The surface that this antibody Fv covered was a mostly helical patch, edged by loops, on a CoA-binding domain-containing protein from Erysipelotrichales. It mixed charged and polar side chains with leucines and exposed backbone. Every structure and every gain or loss in binding described here was a computed prediction, and none was checked by measurement.

Target sequence: MKSIDILRDFKNFAVLGATIDEEKYGFKIVQRLCEIGKTVYPISPKYEEVNSLKAYKSLLAIERPIDVVVFVINKKFASQYIAEMRELGIGFAWMQPGTYDDNLINDIQSLGITPIKDCVLIVSKEL

Starting Fv: VH: DVQLQESGPSLVKPSQTLSLTCSVTGDSVTNRWWSWIRKFPGNRLEYMGYVAVNGNVYYNPSLKSRISITRDTSKNQYYLDLNSVTTEDTATYYCANIGGDYWGQGTLVTVSA VL: DIVLTQSPATLSVTPGNSVSLSCRASQSIKELLHWYQQKSHESPRLLIKAASTRMSGIPSRFSGSGSGTDFTLSINSVETEDFGMYFCQQIISENKTFGGGTKLEIK

Predicted complex (target, then binder):
């Protein structure tokens, strides 16, 4: 399934690494997904709100469906969220540039989760 | 609403294969991740494994090569096969979704000569 | 494997009193712990997910707390329908180990 199809066909996105710092990708990606009409759940250990949206400390705290989890975090923090994705049965992990290595991608695939290696900001311009 | 129902034999002889069916209603069997769990006499629960949406499986290492979990989309069912059973496999078997919010009612399987 | 140790094994309580059930993990599982109730002849029922998130339809007298290795399920003002088995389950690793359970019974 191509990156463009994921952005076109799915509505519910969680963003790991969400932040209020407008110069960081964690802000820009939340904002862009909102701009293209997606339901967005910012995930942050620090902030109560990102882009005027309630932020959550974990994926399991979200009571609504999640179709895609966008990784805007250092790969060393990924394992907890991958376990939460398994628990919630989330099938797509969108991996922003710099958030993965071969080992992490292999781990995600072995769990039955599809990794998407691309940039939301670039791909969304083609909608 | 999602509903799950186990079915299969209540008595299996040692060395045989225990085969159970979980019938799913209220959703497609390919839309969720599905589990098997068992409860032994004495109230000990064991997570046996799961099948993911894409068909990948996880099996508890304690069961090793004895376990198989499969799906049949046309019947909207998923299955447990447990090979080479012994009396220690006597338990109540449950199907459930991976998150644990939907469970079947459970089926007691006794392994006895 | 991650071992979950539940204590006490049996807890006798008079209805109306409050209780706490303990689950301890052999290593950090962060907040990735579920609590289940199982009454006689019933399937397990998920009460609390991720240590502290109460499931829809679960009475407010149930609450969960803890992180890392030490977790507690609290029941304020126990009611007669609360008697039964309580299990914790870790969800950080794929083998999703259960604790040995606590039996809550009438005193």
């Amino acid at each position: 399934m191509k990156s463009i199809d994921i952005l076109r066909d799915f509505k519910n996105f969680a963003v790991l690494g969400a932040t209020i710092d407008e110069e960081k990708y964690g802000f820009k990606i939340v904002q862009r997904l909102c701009e293209i009409g997606k339901t967005v759940y910012p995930i942050s250990p620090k902030y109560e709100e990102v882009n005027s949206l309630k932020a959550y400390k974990s994926l399991l705290a979200i009571e609504r469906p999640i179709d895609v989890v966008v990784f805007v975090i250092n790969k060393k923090f990924a394992s907890q969220y991958i376990a939460e994705m398994r628990e919630l049965g989330i099938g797509f992990a969108w991996m922003q540039p710099g958030t993965y290595d071969d080992n992490l991608i292999n781990d995600i695939q072995s769990l039955g989760i599809t990794p998407i290696k691309d940039c939301v900001l670039i791909v969304s311009k083609e909608l | 609403d999602v509903q799950l129902q186990e079915s299969g034999p209540s008595l299996v002889k040692p060395s045989q294969t225990l085969s159970l069916t979980c019938s799913v209603t209220g959703d497609s069997v390919t839309n969720r991740w599905w589990s098997w769990i068992r409860k032994f006499p004495g109230n000990r629960l064991e997570y046996m494994g799961y099948v993911a949406v894409n068909g990948n499986v996880y099996y508890n290492p304690s069961l090793k090569s004895r376990i198989s979990i499969t799906r049949d989309t046309s019947k909207n069912q998923y299955y447990l096969d447990l090979n080479s059973v012994t009396t220690e496999d006597t338990a109540t078997y449950y199907c459930a979704n991976i998150g644990g919010d939907y469970w079947g009612q459970g089926t007691l399987v006794t392994v006895s000569a | 494997d991650i071992v979950l140790t539940q204590s006490p094994a049996t807890l006798s309580v008079t209805p109306g009193n409050s209780v706490s059930l303990s689950c301890r993990a052999s290593q950090s599982i962060k907040e990735l712990l579920h609590w289940y109730q199982q009454k006689s002849h019933e399937s397990p029922r998920l009460l609390i997910k991720a240590a502290s998130t109460r499931m829809s339809g679960i009475p407010s007298r149930f609450s969960g707390s803890g992180s890392g290795t030490d977790f507690t399920l609290s029941i304020n003002s126990v009611e007669t329908e609360d008697f039964g088995m309580y299990f914790c389950q870790q969800i950080i690793s794929e083998n999703k180990t259960f604790g040995g359970g606590t039996k809550l019974e009438i005193k």

Binder residues are marked VH or VL, and unmarked residues belong to the target. Numbering runs sequentially along each chain and follows no antibody scheme. Each mutant was compared with the parent sequence, meaning the best design up to that point.

In the starting model, VH Trp33 lay across Arg86, Gly89 and the stretch from Leu111 to Ile113, with VH Asn54 and VH Asn56 alongside. VH Tyr50, VH Ile98 and the third VL loop gathered around Arg86 and Glu87. The first VL loop met Gln80 and Glu84, and VL Ala50 rested on Leu60.

The VL E31D+L32V mutant looked like a far worse binder than the parent sequence in the prediction. Both changes shortened side chains in CDR-L1, where VL Glu31 had only grazed Gln80 and VL Leu32 had rested against Glu84. The mutant could not be placed on the target with confidence. Valine may have been too short to replace the leucine's contact, although the paired changes left the cause open.

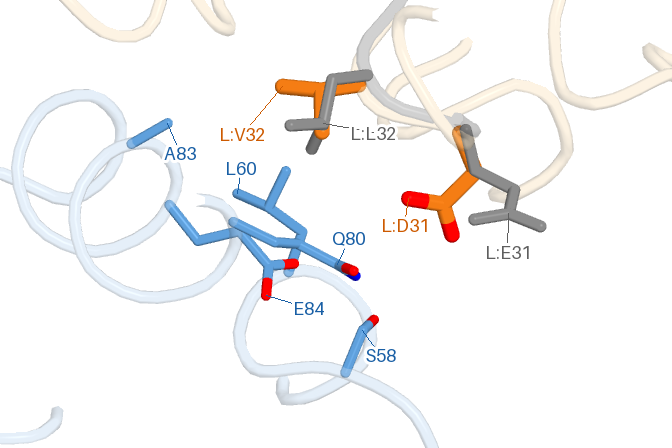
VL E31D+L32V laid onto the parent pose near Leu60, Gln80 and Glu84, with old side chains in gray, new ones in orange and target residues in blue. Only one of the repeated predictions is pictured each time, with dashes for its possible hydrogen bonds; only those that persist from model to model count as bonds in the text.

The VH W33R+G99D substitutions were predicted to reduce affinity sharply, and no reliable complex emerged. VH Trp33 in CDR-H1 had covered Arg86 and its neighbors, while VH Gly99 in CDR-H3 had just brushed Glu87. The changes would have put an arginine near Arg86 and an aspartate near Glu87, so repulsion at either site was a plausible cause.

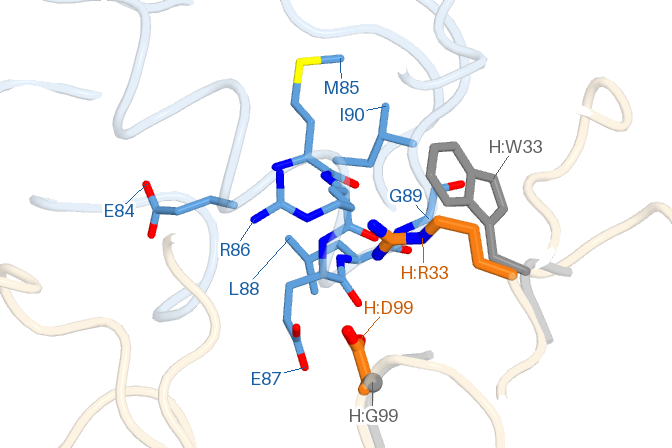
VH W33R+G99D laid onto the parent pose beside Arg86, Glu87 and Gly89.

The expected effect of VL L32A on affinity was strongly detrimental. This change alone was enough to leave the Fv without a dependable pose. Alanine lacks the reach that let VL Leu32 lie against Glu84, which suggested that this nonpolar contact mattered even though its partner was an acidic residue.

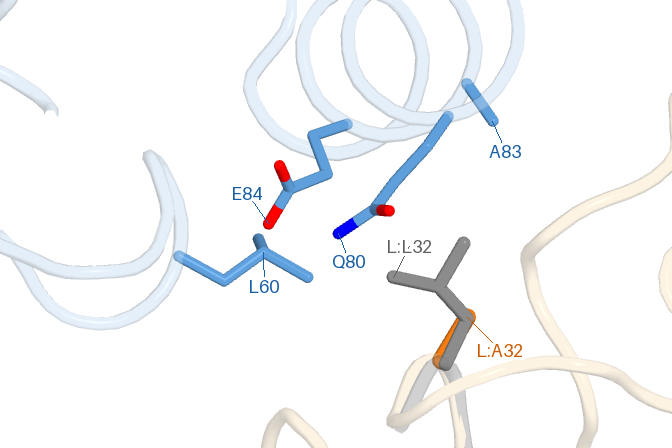
VL L32A laid onto the parent pose near Leu60, Gln80, Ala83 and Glu84.

The VH W33Q mutant looked like a better binder in the model and became the parent sequence. The tryptophan's broad contact with Arg86, Gly89, Leu111, Gly112 and Ile113 gave way to a hydrogen bond from the glutamine to the Arg86 backbone. Elsewhere, VH Asn56 lost its hold on Gly112 and the Gln109 backbone, VL His34 lost its hydrogen bond to Glu87, and VL Lys49 in the framework gained a salt bridge to Glu63. A slim, flexible amide apparently suited the exposed backbone better than a large ring did, perhaps also by letting the Fv settle a little differently.

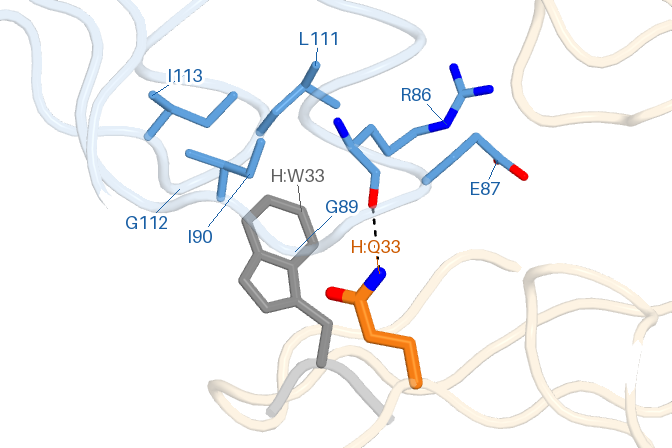
VH W33Q with Arg86, Gly89, Leu111, Gly112 and Ile113.

Combining VH Y50F + VL S93M was predicted to reduce affinity greatly. VH Tyr50 in CDR-H2 had leaned on Arg86, which VL Ser93 in CDR-L3 had only skimmed. Each change removed a hydroxyl near that arginine, and the resulting pose was too uncertain to interpret. A less polar setting may have suited the charge poorly, but neither change was tested alone.

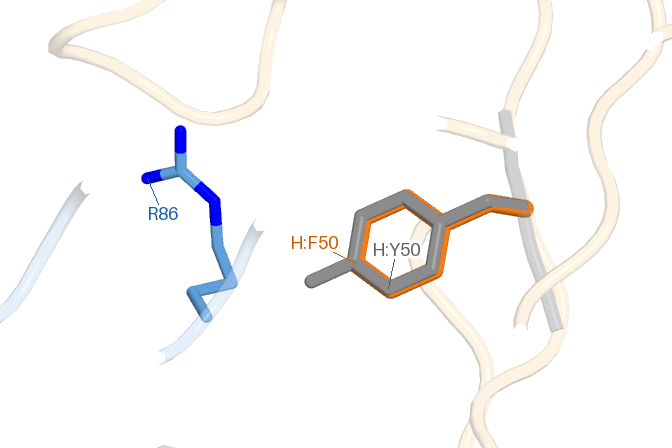
VH Y50F laid onto the parent pose next to Arg86.

For VH Q33W + VL I92V, the computed effect on affinity was detrimental. The restored tryptophan regained its broad contact at the cost of the glutamine's bond to Arg86. The earlier contacts of VH Asn56 and VL His34 returned, and the VL Lys49 salt bridge disappeared. In CDR-L3, VL Val92 kept the backbone hydrogen bond to Arg86 that isoleucine had made. The result fitted a preference for glutamine at VH 33, though the valine could also have contributed.

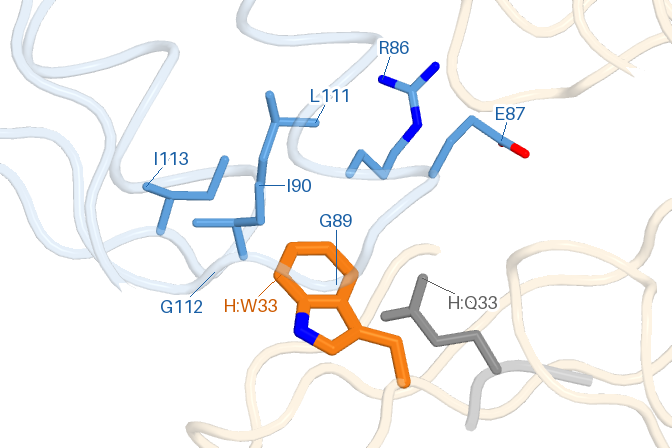
VH Q33W with Arg86, Gly89, Leu111, Gly112 and Ile113.

The VH I98R + VL I91D mutant looked, by prediction, like a much worse binder than the parent sequence. VH Ile98 in CDR-H3 and VL Ile91 in CDR-L3 had both pressed against Glu87, and the VL Ile91 backbone had bonded to Arg86. With charges in both places, no trustworthy pose was found. An arginine might seem a natural partner for Glu87, but its own effect could not be separated from that of the aspartate.

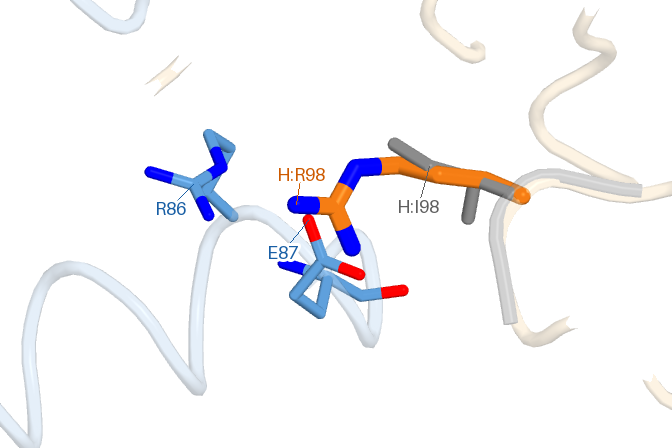
VH I98R laid onto the parent pose beside Arg86 and Glu87.

The VH G99Q + VL S93D substitutions were predicted to enhance affinity, and both were carried forward. VH Gly99 had made no lasting contact in the parent sequence, whereas glutamine reached from CDR-H3 to form a hydrogen bond with the Glu87 backbone. VL Asp93, like the serine before it, stayed at the fringe of Arg86. The new bond was the most visible explanation, but the aspartate's negative charge near the arginine may have helped as well.

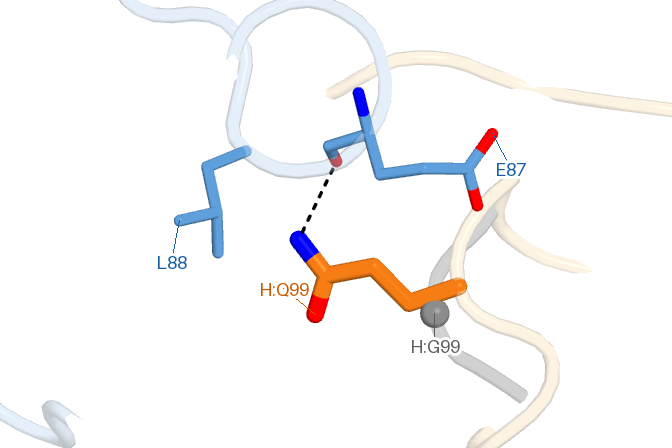
VH G99Q with Glu87 and Leu88.

The modelled effect of VH Q99G + VL L32F on affinity was severely detrimental. Returning to glycine removed the bond to the Glu87 backbone. VL Leu32 had by now been touching both Gln80 and Glu84, but phenylalanine held no stable contact, and the Fv adopted a different pose. Taken with the alanine and valine mutants, this suggested that VL 32 called for leucine's particular size and shape, although the lost glutamine clouded the comparison.

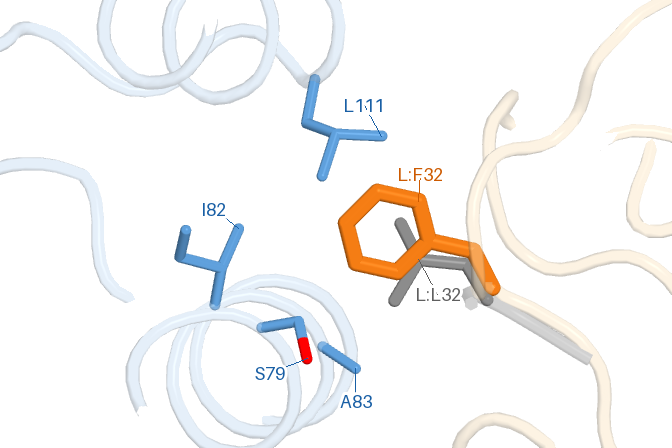
VL L32F near Ser79, Ile82, Ala83 and Leu111, with the parent binder laid onto the mutant's pose.

The VL E94M mutant looked like a worse binder in the computation. Methionine at this CDR-L3 position lay against Arg86 and Leu111 just as glutamate had, and VH Gln99 even gained some contact with Glu87. The contacts therefore did not explain the decline. Losing a negative charge near Arg86 was one possibility, although no salt bridge had been seen there.

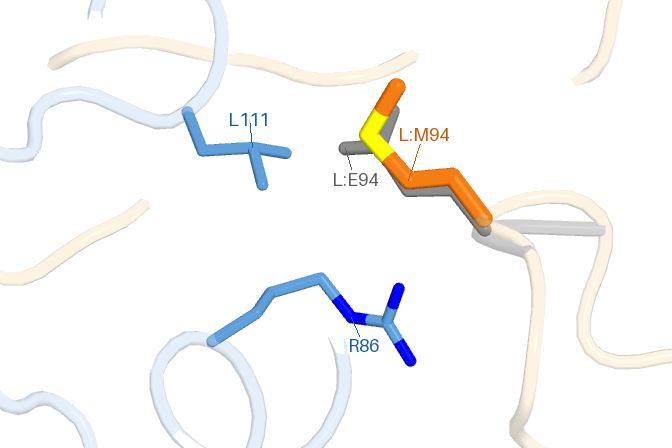
VL E94M with Arg86 and Leu111.

The VL I91D substitution, this time alone, was predicted to reduce affinity steeply and gave no credible complex. The isoleucine side chain had lain against Glu87 while its backbone bonded to Arg86. Aspartate would have removed that nonpolar surface and set one carboxylate beside another. It could thus have accounted for the earlier loss with VH I98R, leaving that arginine's effect unknown.

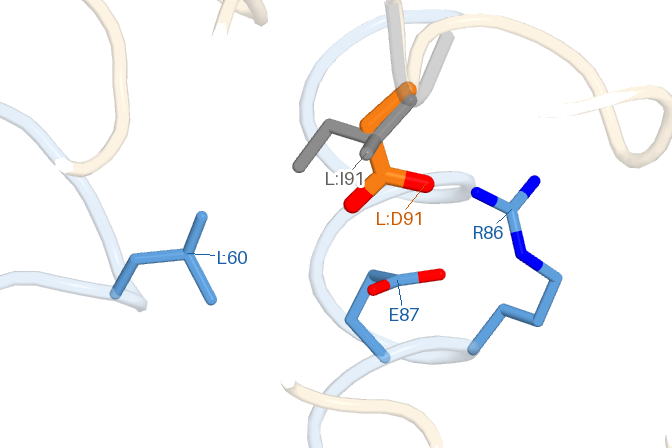
VL I91D laid onto the parent pose near Leu60, Arg86 and Glu87.

For VL K30Y+I91V, the expected effect on affinity was detrimental. In CDR-L1, tyrosine rested on Gln80 as lysine had. VL Val91 kept both the backbone bond to Arg86 and the contact with Glu87, and VL Lys96 added close packing against Glu87. No lost contact accounted for the result, though the smaller valine may have filled its space less well.

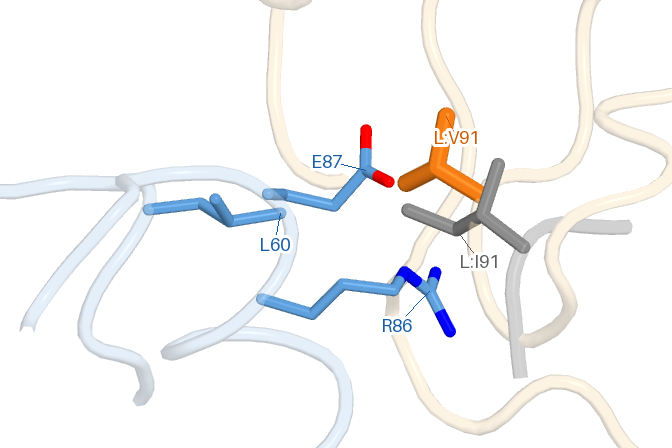
VL I91V with Leu60, Arg86 and Glu87.

The VL K30Y+I92L mutant was modelled as a better binder and replaced the parent sequence. Here VL Tyr30 kept its contact with Gln80 and added a hydrogen bond to Ser79, a pairing well suited to a flat ring tipped with a hydroxyl. VL Leu92 preserved the backbone bond to Arg86. Neither change could be credited alone, but the tyrosine's presence in this gain cast suspicion on VL I91V for the preceding loss.

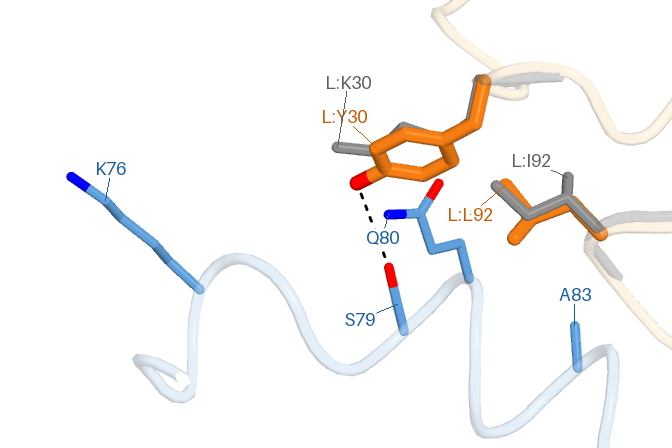
VL K30Y+I92L with Lys76, Ser79, Gln80 and Ala83.

The VL Y30R substitution was predicted to reduce affinity heavily. It removed the ring that had lain on Gln80 and the hydroxyl bonded to Ser79, and the pose became unreliable. Repulsion from nearby Lys76 was conceivable, but lysine had been tolerated at VL 30, so positive charge alone was an incomplete explanation. Arginine's longer reach and broader tip may have fitted poorly.

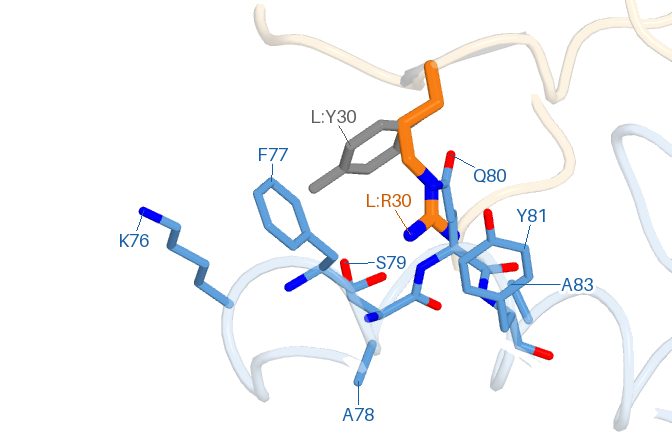
VL Y30R laid onto the parent pose near Lys76, Ser79 and Gln80.

The computed effect of VH Q33W + VL K96R on affinity was markedly detrimental. Tryptophan again traded the Arg86 backbone bond for packing, now on Arg86, Leu111 and Gly112. In CDR-L3, VL Arg96 kept the lysine's salt bridge to Glu87 but brought its positive charge close to Arg86. VH Asn54, VH Asn56 and VL His34 regained contacts, while VH Ile98 left Glu87, VL Leu32 left Gln80, and VL Lys49 lost a hydrogen bond to the Leu60 backbone. Repulsion probably compounded the cost of the tryptophan.

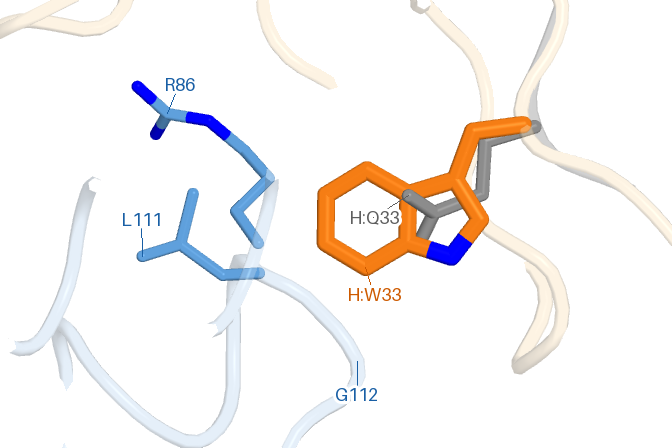
VH Q33W near Arg86, Leu111 and Gly112, with the parent binder laid onto the mutant's pose.

The VH Y50D + VL I91S mutant looked like a far worse binder in the prediction and had no convincing pose. The changes stripped away the VH Tyr50 ring beside Arg86 and the VL Ile91 bulk beside Glu87. Any attraction between aspartate and Arg86 was evidently not enough to offset the combined loss, whose shares could not be assigned.

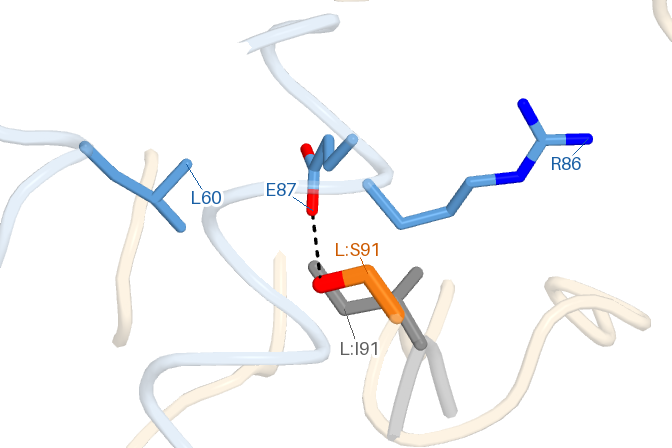
VL I91S laid onto the parent pose near Leu60, Arg86 and Glu87.

The best design overall carried VH W33Q+G99Q and VL K30Y+I92L+S93D. It was predicted to bind far better than the starting Fv, and its interface was modelled with confidence.

Final Fv: VH: DVQLQESGPSLVKPSQTLSLTCSVTGDSVTNRQWSWIRKFPGNRLEYMGYVAVNGNVYYNPSLKSRISITRDTSKNQYYLDLNSVTTEDTATYYCANIQGDYWGQGTLVTVSA VL: DIVLTQSPATLSVTPGNSVSLSCRASQSIYELLHWYQQKSHESPRLLIKAASTRMSGIPSRFSGSGSGTDFTLSINSVETEDFGMYFCQQILDENKTFGGGTKLEIK

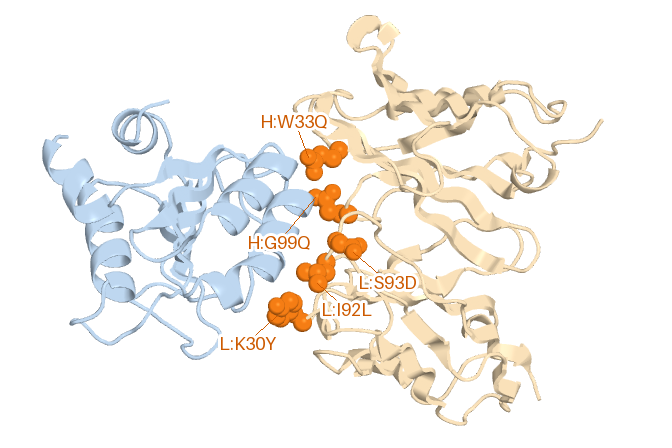
The whole final complex, with the target in pale blue, the binder in pale orange and side chains that differ from the start as orange spheres.

The predictions favored a binder centered on Arg86 and Glu87. Glutamines at VH 33 and VH 99 bonded to the backbone of those residues, with direct evidence only for VH 33. Around Arg86, the favored design had tyrosine at VH 50, glutamate at VL 94 and backbone bonds from VL 91 and VL 92, where leucine was accommodated at the latter. Around Glu87, it had isoleucines at VH 98 and VL 91 and a salt-bridging lysine at VL 96. Farther out, leucine at VL 32 covered Gln80 and Glu84, tyrosine at VL 30 met Ser79 and Gln80, and VL Lys49 held the Leu60 backbone.

Single changes argued against tryptophan at VH 33, arginine at VL 30, alanine at VL 32, aspartate at VL 91 and methionine at VL 94. Paired changes argued more tentatively against altering VH Tyr50, shrinking VL Ile91, putting valine or phenylalanine at VL 32, or placing like charges beside Arg86 or Glu87. Charged as this surface was, the models favored neutral hydrogen-bonding groups and well-fitted nonpolar side chains around the central salt bridge.